Scientist: The target is N-(5'-phosphoribosyl)anthranilate isomerase from Myxococcota.

Target sequence: MNRPPPALHVKICGFTRVDDVEAAVSAGADMIGLNFVSGSPRRIDVTLARALVSAARGRVEIVGVVADLDPARVAELVAEVGLDRVQLHGDELPEVIDALGPRAFKALRIGGAEDVALAARYGGDLLLVDARVPGQQGGTGVRVDPALVVELARARRVLLAGGLGPDNVAEAVRVVRPWGVDVASGVESAPGIKDERKMRVFVSEARRAAQEAARTADGADEA

Starting binder: VELSPDQERRVRHLLAIRKRLKRRRGEPDDDAPEVAAQVYAAAREVVARGEDFDDFIFSMLVALR

Computed backbone of the complex, before any changes:
Amino acid sequence: MNRPPPALHVKICGFTRVDDVEAAVSAGADMIGLNFVSGSPRRIDVTLARALVSAARGRVEIVGVVADLDPARVAELVAEVGLDRVQLHGDELPEVIDALGPRAFKALRIGGAEDVALAARYGGDLLLVDARVPGQQGGTGVRVDPALVVELARARRVLLAGGLGPDNVAEAVRVVRPWGVDVASGVESAPGIKDERKMRVFVSEARRAAQEAARTADGADEA
Amino acid sequence: VELSPDQERRVRHLLAIRKRLKRRRGEPDDDAPEVAAQVYAAAREVVARGEDFDDFIFSMLVALR
Repeated sequence: MNRPPPALHVKICGFTRVDDVEAAVSAGADMIGLNFVSGSPRRIDVTLARALVSAARGRVEIVGVVADLDPARVAELVAEVGLDRVQLHGDELPEVIDALGPRAFKALRIGGAEDVALAARYGGDLLLVDARVPGQQGGTGVRVDPALVVELARARRVLLAGGLGPDNVAEAVRVVRPWGVDVASGVESAPGIKDERKMRVFVSEARRAAQEAARTADGADEA
Repeated sequence: VELSPDQERRVRHLLAIRKRLKRRRGEPDDDAPEVAAQVYAAAREVVARGEDFDDFIFSMLVALR
């Protein structure tokens, strides 16, 4: 029996430990992120990444996070680690996403209308939108004008990111109605160390809010 | 036999990525027309056989770097 697609996709990013991957799968995450970005406190090498993939294979979608990595090296990582998708989190040009195709999606910081215009240059059906204030951790982030993010979420699949955590994800889902949500530090006890309870609450709050939003959206007058 | 417009665009961008990489490295690109012809021929074979086009693009990115 085929499982219906989730009402909301949940990505948890920045794993460094096998036990945390197991906990994220148990909590109901749909996607996990493995970070290869130089300078990130969550960065891992190929050896650890393969161990995390082994724990997750067949249960969740496995996303590698890179920034400004040569496309050939991206392709090597996909094969070496066994990644399902790649999140391009640097200044990659639109033609890079176009060449890589449906396995790749761009992450963009959205701070104003010009960033929305930039987003239109990137192809593919999925876009990660980082709407947080830089340098903030956890659920304390200030989001950009919700109307800008709502506009994007209506036009394409948006994976909403930036300062999300258990305390604010339900509101973000109700307002933006994204295809999915992404969290890293908001469900951690330290950089790269996940908190199992925070992950469970994050997933349950996000899904509850999506189910509530779907019920209210059934009425045409409410849209 | 024929590539879709989307497949054609992806091959074009793959080749553009290779060209940009060679320029950045200061490497000659005298064989660019031959490489392009070979890549298009291989792409058409992948499509004709019903093979995974994404796997093709990724393998070519590695092979042509």

All structures and outcomes here are computed rather than measured, and real binding may differ.

How would you tag the mutant with tyrosine in place of the binder's Arg9?

Colleague: Worse, by prediction. Arg9 in helix 1 grazes the target's Asp98, and with tyrosine the model cannot place the binder reliably. Losing a positive charge near that acid may matter.

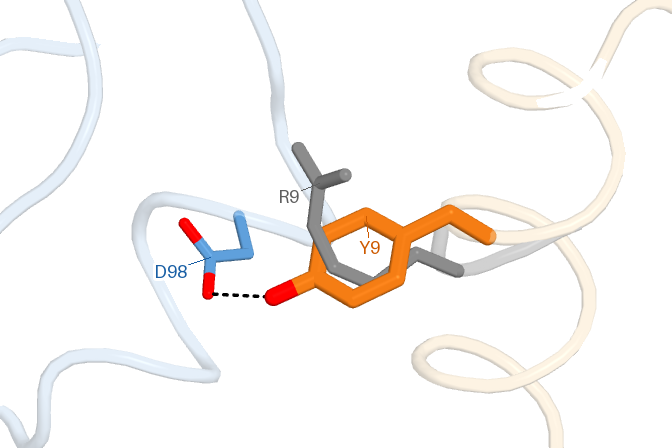
Tyrosine in place of Arg9 near Asp98, with the old side chain gray, the new one orange and the target blue. Throughout, dashed lines are the polar contacts of just the one model drawn; some don't hold up in repeat predictions, and the text doesn't count them.

Scientist: What does phenylalanine in place of Leu14 do to complex formation?

Colleague: It is predicted to be disfavoured. Leu14, also in helix 1, only brushes the target's Ala99, and the mutant's placement is uncertain. The ring may fit poorly there.

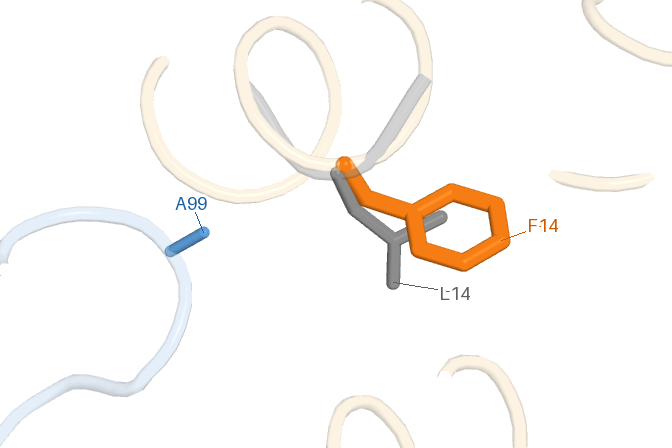
Phenylalanine in place of Leu14, with the target's Ala99.

Scientist: With asparagine in place of Asp54 and valine in place of Leu61, how does it bind?

Colleague: Far more weakly than the reference, our best design so far, the model predicts. In helix 3, Asp54 lies against the target's Pro102 and Arg103, and Leu61 against its Pro71 and Ala75. No convincing complex emerges, and the two changes' effects cannot be separated.

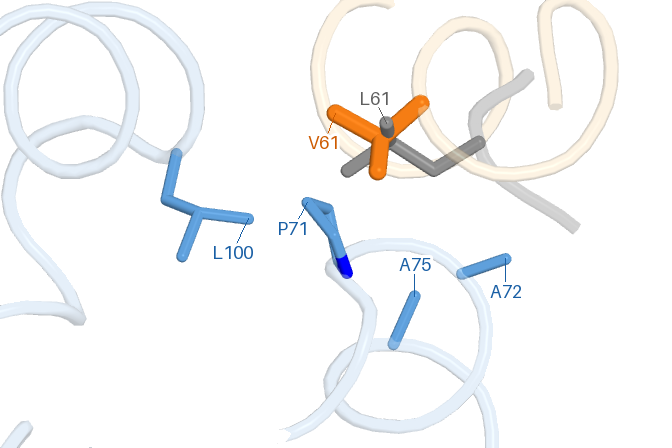
Valine in place of Leu61, with the target's Pro71, Ala72, Ala75 and Leu100.

Scientist: Would glutamine in place of Leu21 raise or lower binding?

Colleague: Raise it, the prediction says, so this becomes the reference. Leu21 in helix 1 skims the target's Asp70, while glutamine skims Pro71 too. An amide probably suits that acidic neighbour better than a hydrocarbon does.

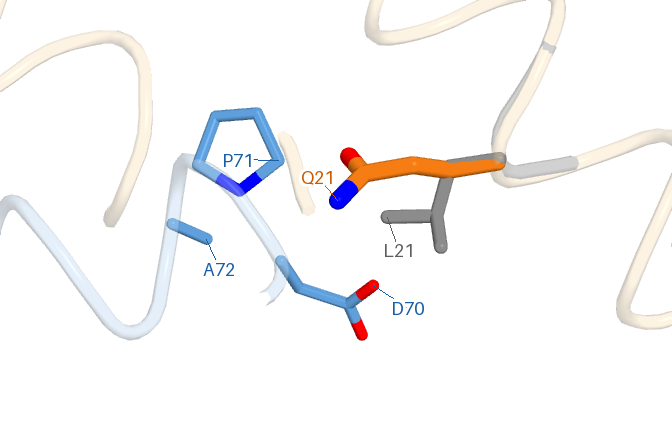
Glutamine in place of Leu21, with the target's Asp70, Pro71 and Ala72.

Scientist: What label fits isoleucine in place of Arg10?

Colleague: Strongly detrimental, as modelled. From helix 1, Arg10 rests on the target's Ala99 and hydrogen-bonds to the backbone of Ala99 and Leu100. Isoleucine's side chain cannot form such bonds, which may be why no reliable complex appears.

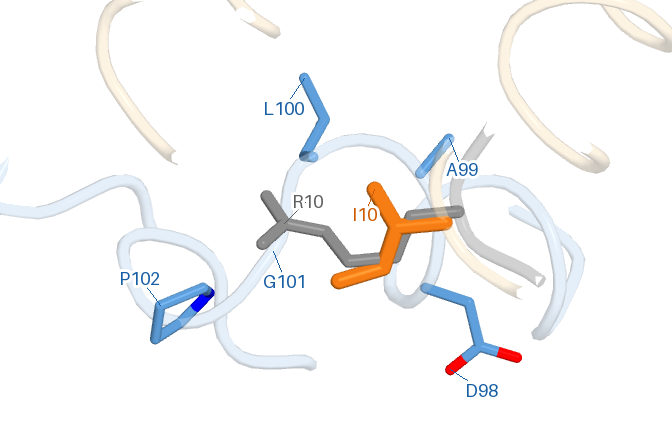
Isoleucine in place of Arg10, with the target's Asp98 through Pro102.

Scientist: And your tag for arginine in place of Gln21?

Colleague: Worse, in the prediction. Glutamine's light touch on the target's Asp70 and Pro71 gives way to no consistent contact. A nearby acid does not guarantee a salt bridge.

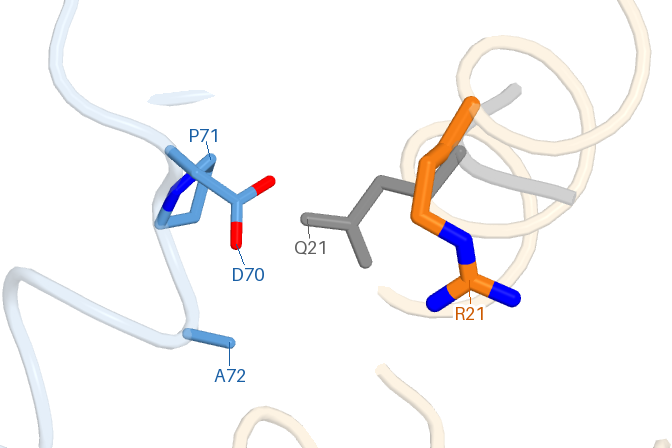
Arginine in place of Gln21, with the target's Asp70, Pro71 and Ala72.

Scientist: How does leucine in place of Arg10 affect complex formation?

Colleague: It is predicted to be heavily disfavoured, with no dependable binding position. Like isoleucine, leucine cannot hydrogen-bond to the target's backbone at Ala99 and Leu100, suggesting that polarity matters more here than branching.

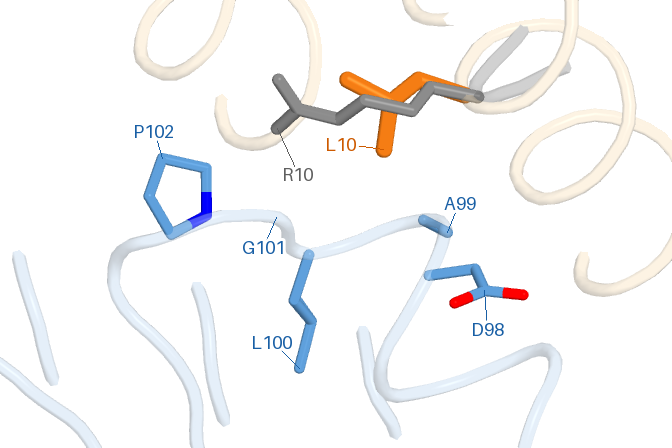
Leucine in place of Arg10, overlaid on the earlier design's pose, with the target's Asp98 through Pro102.

Scientist: How does the mutant with glycine in place of His13 bind?

Colleague: Much more tightly, by prediction, and it becomes the reference. His13 in helix 1 presses against the target's Glu95, Asp98 and Ala99, which glycine merely grazes. The binder's Arg10 gains contact with Gly101, and its Ala16 with Glu95. In helix 3, Asp54 and Leu61 loosen from Pro102 and Pro71 respectively, and Asp55 loses its salt bridge to Arg103. Glycine usually destabilizes helices, but removing the ring may let this one settle closer.

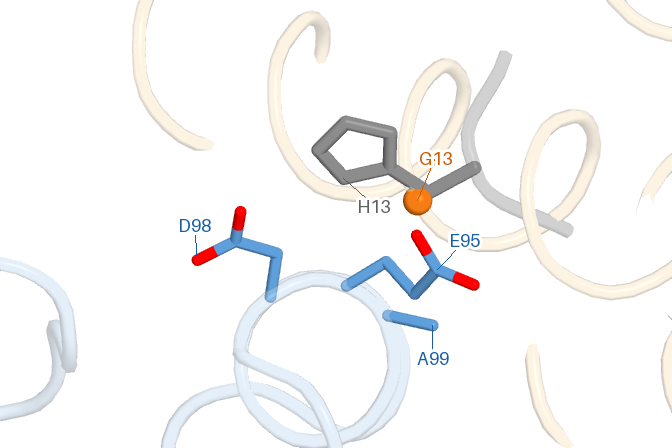
Glycine in place of His13, with the target's Glu95, Asp98 and Ala99.

Scientist: Would glutamine in place of Arg10 raise or lower binding?

Colleague: Neither; predicted binding stays about level, so the reference stands. Glutamine keeps the hydrogen bond to the target's Ala99 backbone, loses the one to Leu100, and sits against Ala99 and Gly101. The binder's Asp54 regains Pro102, and Asp55 its bridge to Arg103. With Gly13 present, a neutral hydrogen-bond donor seems sufficient.

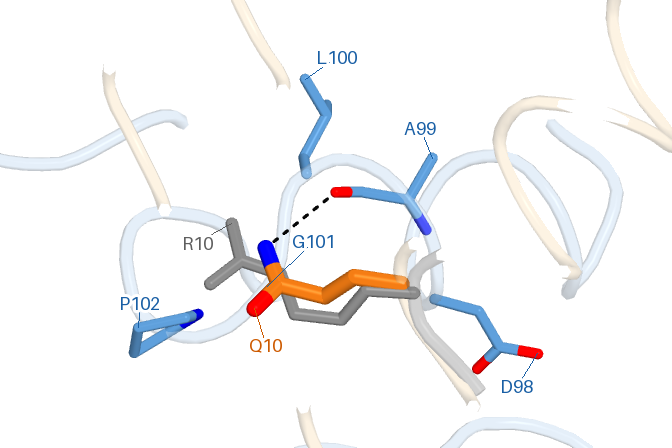
Glutamine in place of Arg10, with the target's Asp98 through Pro102.

Scientist: Which label goes to asparagine in place of Arg9?

Colleague: Detrimental, the model says. Both residues lie against the target's Asp98, but asparagine is uncharged. Together with tyrosine, that suggests a positive charge helps here.

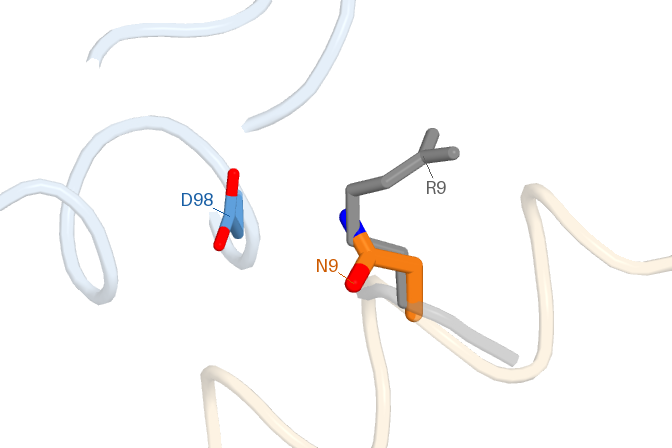
Asparagine in place of Arg9, with the target's Asp98.

Scientist: How would you tag methionine in place of Ile57?

Colleague: A predicted tie, so isoleucine stays. Either hydrophobic side chain in helix 3 just reaches the target's Ala99. The binder's Arg10 picks up Asp98 without evident benefit.

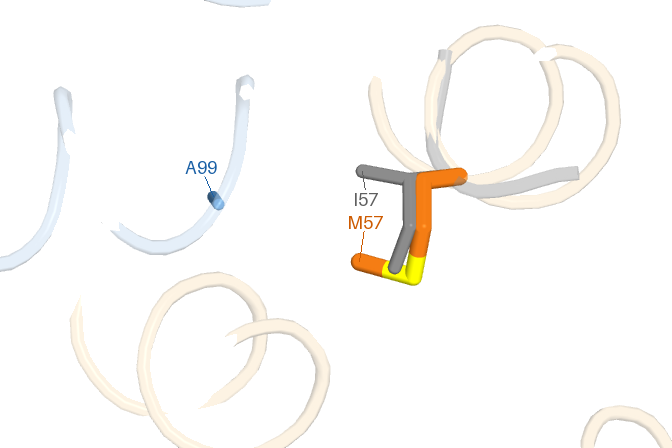
Methionine in place of Ile57, with the target's Ala99.

Scientist: What about complex formation with glutamine in place of Arg10 and threonine in place of Asp54?

Colleague: It is predicted to be favoured, and both changes enter the reference. Gln10 again bonds to the target's Ala99 backbone. Asp54 only brushes the target's Leu100, Pro102 and Arg103, whereas threonine sits firmly against Arg103, and the binder's Asp55 bridges to that arginine. Glutamine alone also restores the bridge yet ties, so the gain probably comes from threonine's fit, alone or together with glutamine.

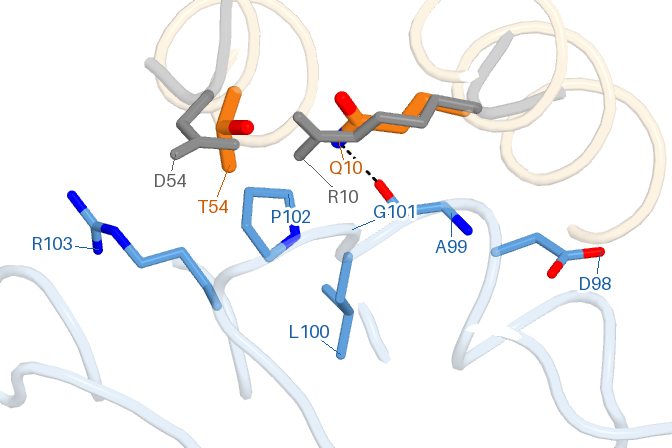
Glutamine in place of Arg10 and threonine in place of Asp54, with the target's Asp98 through Arg103.

Scientist: How does it bind with isoleucine in place of Leu14?

Colleague: More weakly than the reference, by prediction. Both just graze the target's Ala99, so contacts don't explain it. As with phenylalanine, leucine's shape may simply fit better.

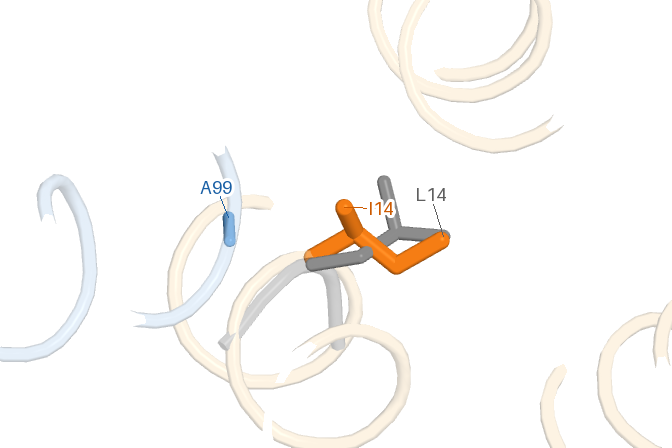
Isoleucine in place of Leu14, with the target's Ala99.

Scientist: Would phenylalanine in place of Leu61 raise or lower binding?

Colleague: Lower it, the model expects. Leucine here rests on the target's Pro71, and the ring also reaches Ala72, Ala99 and Leu100. However, the binder's Ala16 loses Glu95, so the bulk may push helix 1 away.

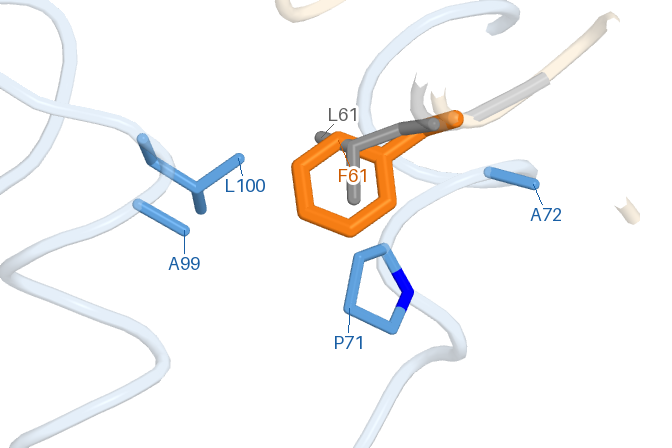
Phenylalanine in place of Leu61, with the target's Pro71, Ala72, Ala99 and Leu100.

Scientist: And the label for glutamine in place of Leu61?

Colleague: Strongly detrimental, as predicted binding goes. Leucine's contact with the target's Pro71 gives way to an uncertain complex. A polar amide probably suits this hydrophobic patch poorly.

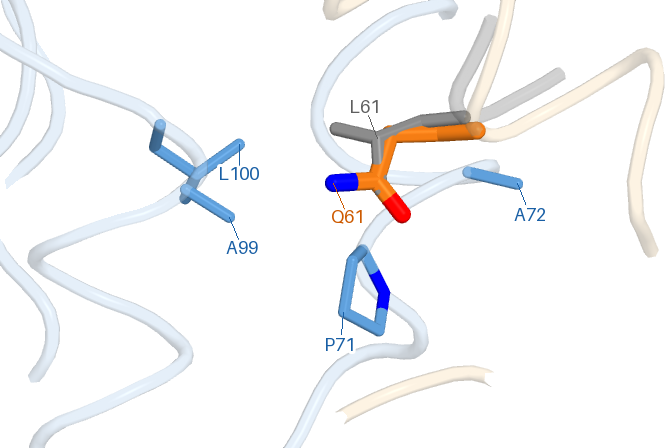
Glutamine in place of Leu61, with the target's Pro71, Ala72, Ala99 and Leu100.

Scientist: Which design is best overall?

Colleague: The one carrying Gln10, Gly13, Gln21 and Thr54, predicted to bind far better than the start, with a confidently modelled interface.

Final binder: VELSPDQERQVRGLLAIRKRQKRRRGEPDDDAPEVAAQVYAAAREVVARGEDFTDFIFSMLVALR

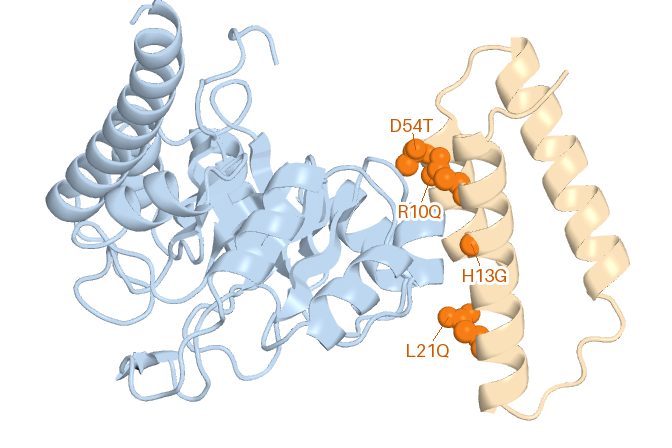
The final complex, with the target pale blue, the binder pale orange and side chains that differ from the start as orange spheres.

Scientist: What does this target want from a binder?

Colleague: The predictions favour a hydrophobic centre with a polar rim. The binder's Ile17 covers the target's Pro71 and Val96, Phe58 meets Ala75, Val78 and Leu100, and Leu61 rests on Pro71. Around them, the binder's Arg20 forms a salt bridge with Glu95, Asp55 with Arg103, and Arg65 with Asp70 and Glu76. Of these binder positions, only 61 is varied.

The predictions also favour arginine at 9, a hydrogen-bond donor at 10 for the target's Ala99 backbone, tiny glycine at 13, leucine at 14, threonine at 54 against Arg103, and glutamine at 21, which hydrogen-bonds to Asp70 in the final model. They argue against uncharged replacements at 9, aliphatic side chains at 10, phenylalanine or isoleucine at 14, arginine at 21, and bulkier or polar residues at 61.